# Side-chain swaps in a minibinder against a Methylococcus lysozyme inhibitor domain

The target was a C-type lysozyme inhibitor domain-containing protein from Methylococcus, possibly represented here by a single domain.

Target sequence: MKSIAGLLALGLVPAVSHAAASHCTAEEKTVFSCSVGEKIVSVCASKELSPTAGSIQYRFGPEGHPEIKLPDPAAHPANSVKGETLMYSGGGGAFLRFSKGEYNYVVYTGSGKGWKKDGVVVDKGGKLIANFRCKGAPVSELGPDFFQGSGTPEDEREFDIP

Starting minibinder, 94 residues: DDDIEFLLRLIRYIRDEEYKEFFLYFLERIRGDERFRVLLRQLRRDFFERVGGNSDDRRRIRRALRDFFWRLIRRFPDEFREFLRDRFRFRFPR

In silico complex, binder last:
Amino acid sequence: MKSIAGLLALGLVPAVSHAAASHCTAEEKTVFSCSVGEKIVSVCASKELSPTAGSIQYRFGPEGHPEIKLPDPAAHPANSVKGETLMYSGGGGAFLRFSKGEYNYVVYTGSGKGWKKDGVVVDKGGKLIANFRCKGAPVSELGPDFFQGSGTPEDEREFDIP
Amino acid sequence: DDDIEFLLRLIRYIRDEEYKEFFLYFLERIRGDERFRVLLRQLRRDFFERVGGNSDDRRRIRRALRDFFWRLIRRFPDEFREFLRDRFRFRFPR
């Protein structure tokens, strides 16, 4: 029994594929997501998100098994993340920085003359530890409208996409 | 036009010639485009919401203009590509 009913079941399969690689649930909004090697980086937010309500969380790990969640539990952007737009010759970008101790997890998207780069940088006290590049175009809402609509504070620390 | 004059006033605070050239280039080419006018009104709103408080410093102005730039290049990608082509042709090495 897989003719038309199979297509409806395959509708579930395309929905899984169309959800793209993501650690966000159906009850959440995907702010950023992409595959990085064998793992997935996602930034997930509550469906209702305003400058005074809602929550955000960075998730990183294999599908179905996020190994890192920041903040944990999820918290409002004003208390957990900082973000900024970037300007480059021939383009521009944006980033979100999630911090835990000396470690920073900086989700970024950007483009310039002859390049496009999306991913996550991990640094310890400003020293680059790792840079995980997206395998393809990410799902991304990073930018000034998201920062303003979510109450994400400005980041006074510089960031340059590696 | 109040919104255009507002942008022109903010441009005077810009010291980076690339930013200034960018905004003047777009203003000349698309000032009549309603989508551009929507972004100008947003720049004005963003400026007053961000400039309030204890500082009117150039950093906050620069940030408002950078966010405006970010929106412009996404809303007008063909015009931005044309700007890069024209500017690249006349750009000198440092």
């Amino acid at each position: 029994m897989k003719s038309i009913a199979g297509l409806l079941a395959l509708g579930l399969v395309p929905a899984v594929s169309h959800a793209a690689a993501s650690h966000c649930t159906a009850e959440e909004k995907t702010v950023f997501s992409c595959s990085v090697g064998e793992k997935i980086v996602s930034v997930c937010a509550s469906k209702e998100l305003s400058p005074t309500a809602g929550s955000i969380q960075y998730r990183f790990g294999p599908e179905g098994h996020p190994e890192i969640k920041l903040p944990d539990p999820a918290a409002h952007p004003a208390n957990s993340v900082k973000g900024e737009t970037l300007m480059y010759s021939g383009g521009g970008g944006a980033f979100l920085r999630f911090s835990k101790g000396e470690y920073n997890y900086v989700v970024y998207t950007g483009s310039g003359k002859g390049w496009k780069k999306d991913g996550v940088v991990v640094d310890k006290g400003g020293k680059l530890i790792a840079n995980f590049r997206c395998k393809g175009a990410p799902v991304s809402e990073l930018g000034p409208d998201f920062f303003q609509g979510s109450g994400t504070p400005e980041d006074e620390r510089e960031f340059d996409i590696p | 036009d109040d919104d255009i004059e507002f942008l022109l006033r903010l441009i005077r605070y810009i010291r980076d010639e690339e930013y200034k050239e960018f905004f003047l280039y777009f203003l000349e080419r698309i000032r009549g485009d309603e989508r551009f006018r929507v972004l100008l009104r947003q720049l004005r709103r963003d400026f007053f919401e961000r400039v309030g408080g204890n500082s009117d410093d150039r950093r906050r102005i620069r940030r408002a203009l950078r966010d405006f730039f970010w929106r412009l290049i996404r809303r007008f990608p063909d015009e931005f590509r044309e700007f890069l082509r024209d500017r690249f042709r006349f750009r000198f090495p440092r």

The site comprised the target's strand and loop segment from E84 to G93, its loop residue K113, a partly helical stretch from L142 to Q148, and a largely acidic loop from E154 to E158. The binder faced it mainly with helix 4. All structures and binding effects described here were computed, and none was measured.

Each trial was built on and compared with the current lead, initially the starting design. Swaps always refer to the binder, and target residues are identified as such.

## Trial 1: E18D

Relative to the starting design, E18D made a roughly equivalent binder in the prediction. In helix 2, E18 had only grazed target S89, whereas the shorter D18 hydrogen-bonded to it and formed a salt bridge with target K113. Binder R63 also paired with target E156. These added polar contacts brought no clear advantage, and the swap was not kept.

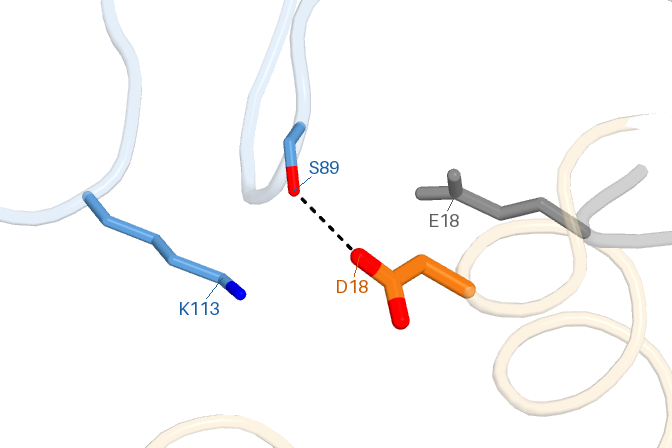
E18D near target S89 and K113, with the old side chain in gray, the new one in orange and target residues in blue. In every panel, a dashed line is a polar contact in that particular model; the discussion ignores those that don't recur across predictions.

## Trial 2: D67Q

D67Q was expected to weaken the complex greatly, and was discarded. D67, in helix 4, had hydrogen-bonded to target T85 and rested against target P144. The variant could not be placed reliably, so its contacts were unknown. A short, charged side chain may have suited this spot better than the longer, neutral glutamine.

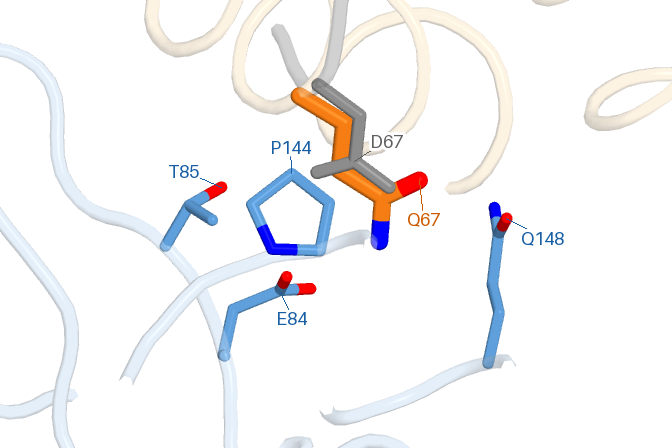
D67Q with target E84, T85, P144 and Q148.

## Trial 3: D1N/F69Y

The predicted interaction with the target benefited from D1N/F69Y, which became the current lead. Loop residue 1 made no lasting contact in either form. In helix 4, Y69 kept phenylalanine's contacts with target M87 and G91 and added hydrogen bonds to the backbone of target Y88 and G91. Elsewhere, binder R59 gained a salt bridge to target E154, while R63 lost one to target E84. A hydroxyl suits the exposed backbone of a glycine-rich turn, making F69Y the likelier contributor, although it was not tested alone.

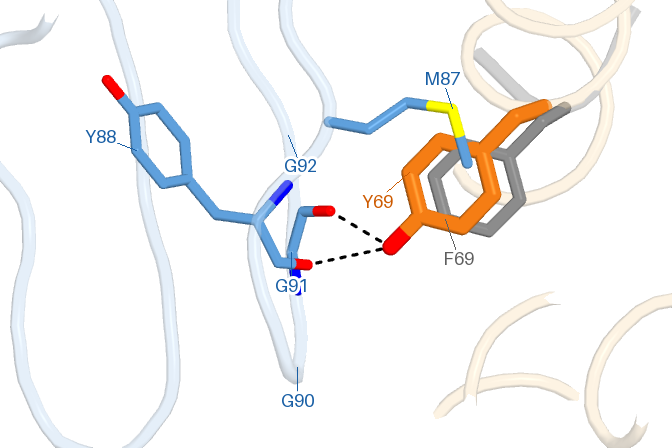
F69Y with target M87, Y88 and G90 to G92.

## Trial 4: W70F

Given W70F, the model expected improved binding, and the swap was carried forward. W70, in helix 4, had lain against target T85, G143 and P144. F70 preserved these contacts and also reached target G93. Binder R50 gained a salt bridge to target E154, and R63 recovered its pairing with target E84. The smaller ring probably fitted this shallow, glycine-lined surface better, letting the helix settle.

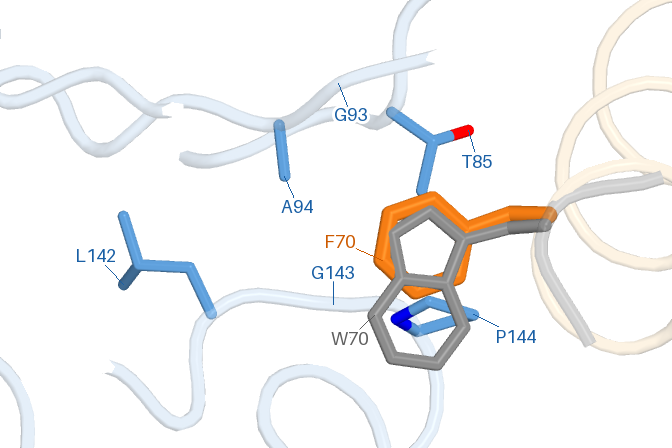
W70F among target T85, G93, A94 and L142 to P144.

## Trial 5: R71E

The R71E variant was predicted to lose much of its affinity and was dropped. From helix 4, R71 had touched target P144, formed a salt bridge with target D145 and hydrogen-bonded to target Q148. No dependable binding pose emerged for the variant. Reversing the charge presumably turned attraction to the aspartate into repulsion.

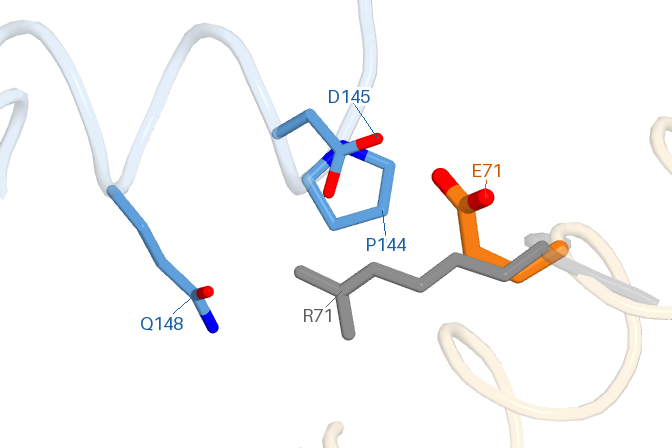
R71E near target P144, D145 and Q148, with the variant overlaid on the earlier design's pose.

## Trial 6: E18M/F80W/R91Y

With E18M/F80W/R91Y, modelled binding was far poorer, and the set was rejected. M18 still touched target S89 but lacked the hydrogen bond that E18 made in the current lead. In helix 5, W80 met target G90 and G91 as F80 had, and loop residue 91 remained unengaged. Binder R75 lost a salt bridge to target D145. These modest changes did not readily explain so large a decline.

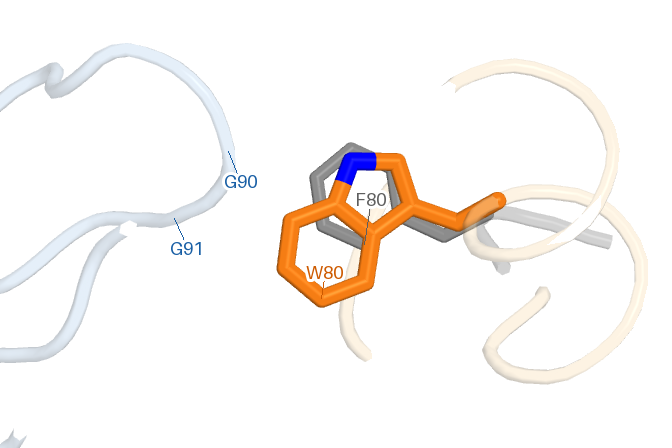
F80W beside target G90 and G91.

## Trial 7: Y19I/R66A/F80L

Relative to the current lead, Y19I/R66A/F80L made a better predicted binder, and all three swaps were adopted. In helix 2, Y19 had touched only target M87, while I19 extended to target Y88 and S89. In helix 4, R66 had lain along target E84 to M87, with a salt bridge and a backbone hydrogen bond, but A66 touched only target T85. L80 largely withdrew from the target's glycine turn.

Elsewhere, binder L65 reached target M87, E18 paired with target K113, and R59 bonded to the backbone of target E156, while R75 lost its bridge to target D145. Smaller side chains may have allowed a closer fit overall, though no single swap could be credited.

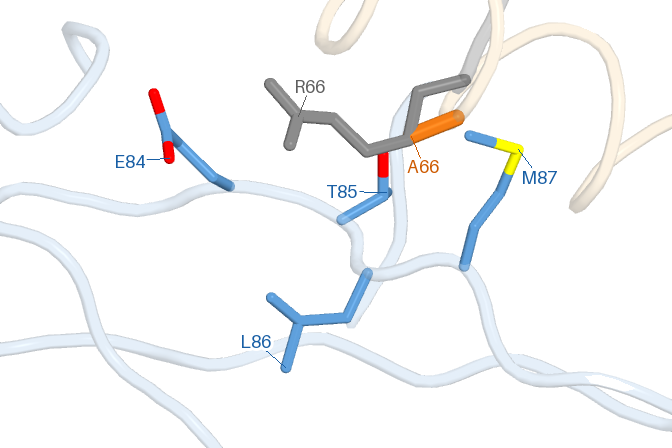
R66A facing target E84 to M87.

## Trial 8: I19Y/Y69N/F90W

I19Y/Y69N/F90W was expected to leave the strength of the complex essentially unchanged, and was not kept. Y19 retained isoleucine's contacts and added hydrogen bonds to the backbone of target M87 and S89. N69 still touched target M87 and bonded to the backbone of target G91, but gave up tyrosine's bonds to target Y88 and G90. Binder L65 left target M87, and loop residue 90 stayed unengaged. Gains at position 19 may have offset losses at 69.

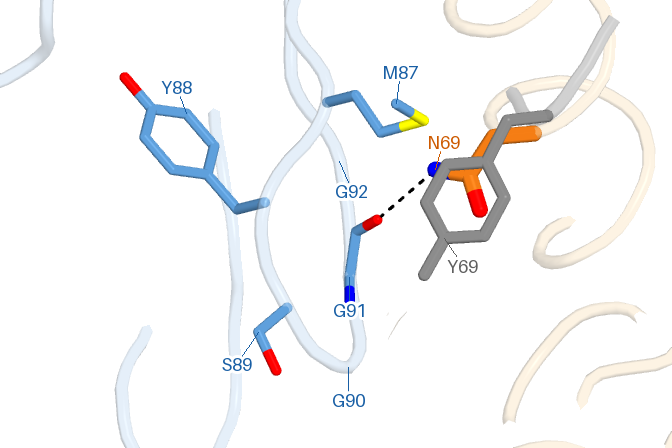
Y69N alongside target M87 to G92.

## Trial 9: I19W/R63N/L80E

The computed interaction suffered severely with I19W/R63N/L80E, and the set was discarded. The variant had no trustworthy pose. In the current lead, R63 of helix 4 bridged target E84 and E154 and bonded to the backbone of target D155, a reach and charge that asparagine lacks. That loss was a plausible cause, but so were the bulk of W19 near target M87 and the new charge of E80 near target G90.

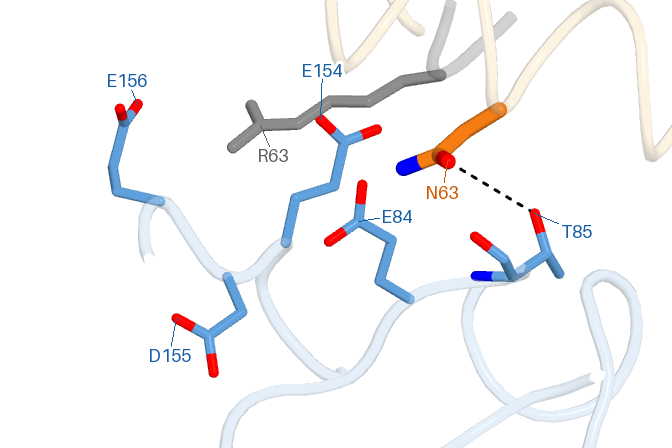
R63N with target E84, T85 and E154 to E156.

## Trial 10: R50K/R71E

Given R50K/R71E, the model expected sharply diminished binding, so neither swap was retained. Loop residue R50 had formed a salt bridge with target E154, which K50 merely brushed. E71 lost arginine's contacts and sat near the like charge of target D145, supporting the repulsion inferred in trial 5. Binder R74 paired with that aspartate instead, and D46 lost its bond to target Q148. Since R71E had been very unfavorable alone, the effect of R50K remained unclear.

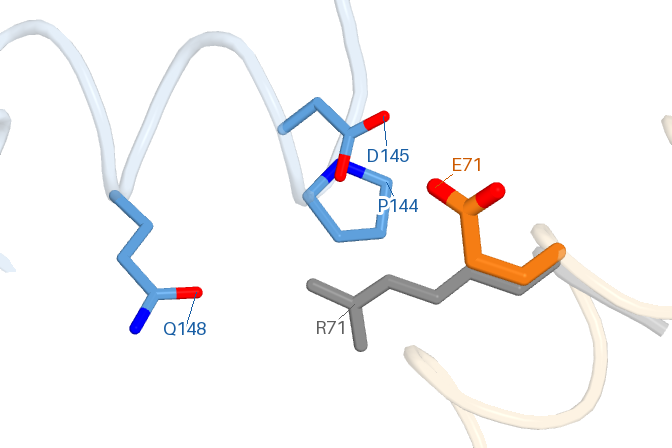
R71E with target P144, D145 and Q148.

## Trial 11: F6L/Q42R

The F6L/Q42R variant was predicted to keep about the affinity of the current lead, which stayed in place. Position 6, in helix 1, had no persistent target contact with either side chain. In helix 3, Q42 had only skimmed target Q148, whereas R42 formed a salt bridge with target D145, to no evident benefit.

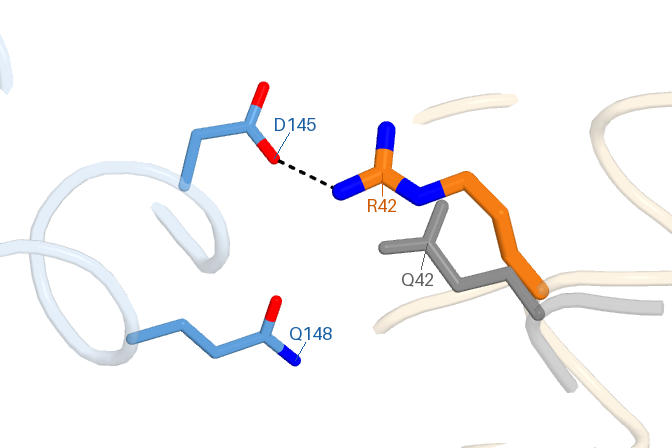
Q42R near target D145 and Q148.

## Trial 12: Q42R

With Q42R alone, binding was likely to be comparable, and the swap was not adopted. R42 again paired with target D145 and now also hydrogen-bonded to target Q148. Binder R71 already engaged both residues, so a second arginine may have been redundant.

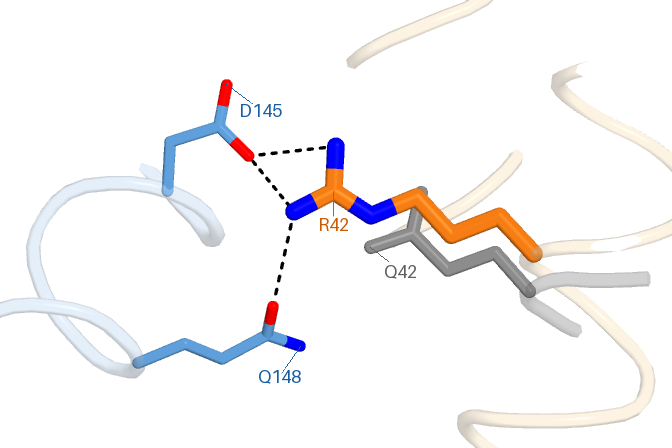
Q42R with target D145 and Q148.

## Trial 13: Q42R/R58P

Relative to the current lead, Q42R/R58P gave a similar predicted binder and was set aside. R42 repeated its contacts with target D145 and Q148. Position 58, in helix 4, did not engage the target as arginine or proline. Proline often disrupts helices, but no net penalty was apparent here.

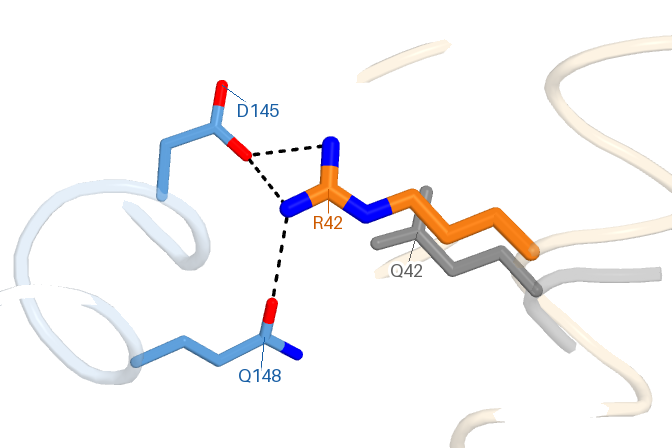
Q42R beside target D145 and Q148.

## Trial 14: E18W/R59Q/R63A

E18W/R59Q/R63A was expected to weaken the complex substantially, and was rejected. W18 lay against target S89 and G90 without glutamate's hydrogen bond or its bridge to target K113. In helix 4, Q59 kept a backbone bond to target E156 but not to target D155, and A63 lost the bridges to target E84 and E154. Binder I19 also slipped off target Y88 and S89, and R91 approached the like-charged target K113. Losing charge complementarity on both sides of the site probably contributed.

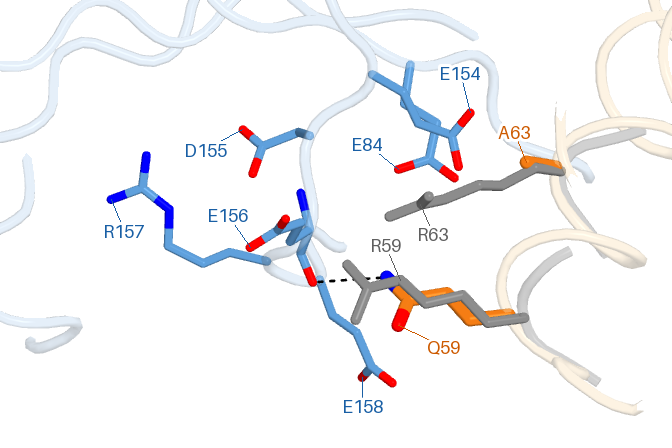
R63A and R59Q with target E84 and E154 to E158.

## Trial 15: D46W

The modelled interaction suffered with D46W, which was not kept. D46, in helix 3, had hydrogen-bonded to target Q148. W46 lost that bond and made only glancing contact with target E154, against which binder R50 no longer packed. The large ring seemed poorly suited to this polar edge.

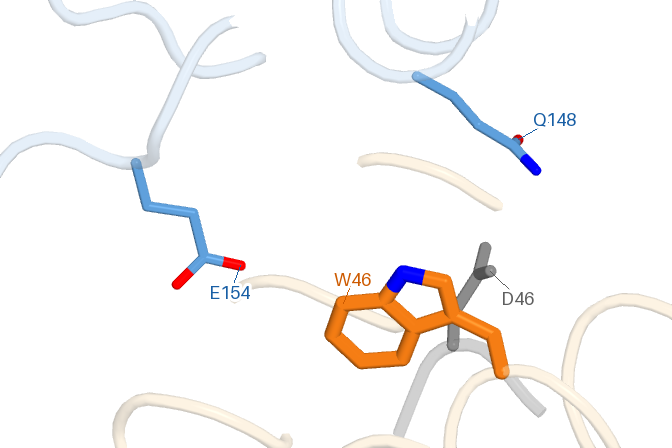
D46W with target Q148 and E154.

## Trial 16: F23K/R59F/L65F

Given F23K/R59F/L65F, the model expected much weaker binding, and the current lead was retained. In helix 2, K23 lost phenylalanine's contact with target M87, although F65 in helix 4 still touched that methionine and binder I14 newly reached it. F59 abandoned arginine's backbone bonds to target D155 and E156. Binder D46 and D67 also lost hydrogen bonds, to target Q148 and T85 respectively. A lysine by the hydrophobic patch and a phenyl ring by the acidic loop were both plausible mismatches, but their effects were not separated.

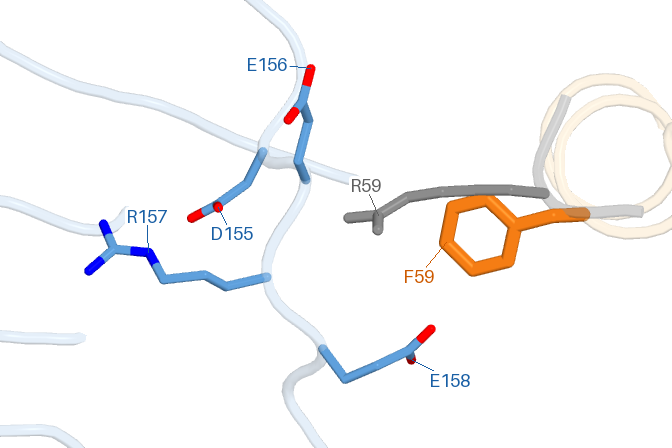
R59F near target D155 to E158.

## Final design and preferences of the site

The best design came from trial 7 and carried D1N/Y19I/R66A/F69Y/W70F/F80L. It was predicted to bind far better than the starting design, with a confidently modelled interface.

Final sequence: NDDIEFLLRLIRYIRDEEIKEFFLYFLERIRGDERFRVLLRQLRRDFFERVGGNSDDRRRIRRALADFYFRLIRRFPDELREFLRDRFRFRFPR

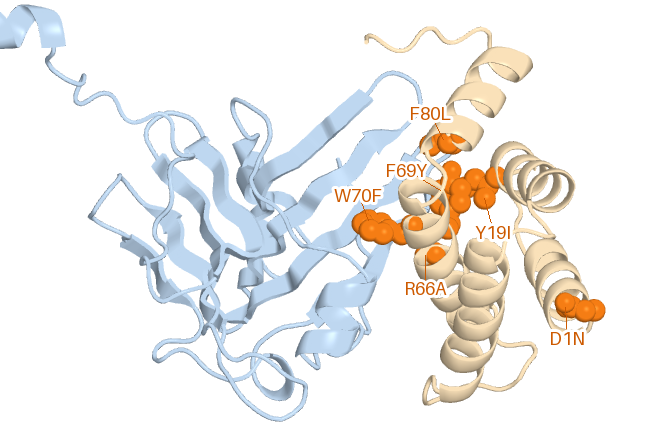
The whole final complex, with the target in pale blue, the binder in pale orange and side chains that differ from the start as orange spheres.

The predictions favored a compact, largely hydrophobic center. Binder I19, F23, L65 and Y69 surrounded target M87, with Y69 also bonding to the backbone of the glycine turn, which I73 and L84 touched as well. Phenylalanine was preferred to tryptophan at 70, and alanine sufficed at 66. Tyrosine at 19 with asparagine at 69 was a comparable alternative.

Around this center, the predictions favored matched polar groups: short acids at binder positions 67 and 46 for target T85 and Q148, and arginine at 71 for target D145. Evidence was less direct for an acid at 18 near target K113, and for arginines at 50, 59 and 63 facing the acidic loop and target E84, because their replacements were either neutral in effect or tested in combination.

The clearest changes to avoid were an acid at 71, glutamine at 67 and tryptophan at 46. Additional salt bridges, as with Q42R, did not by themselves improve predicted binding.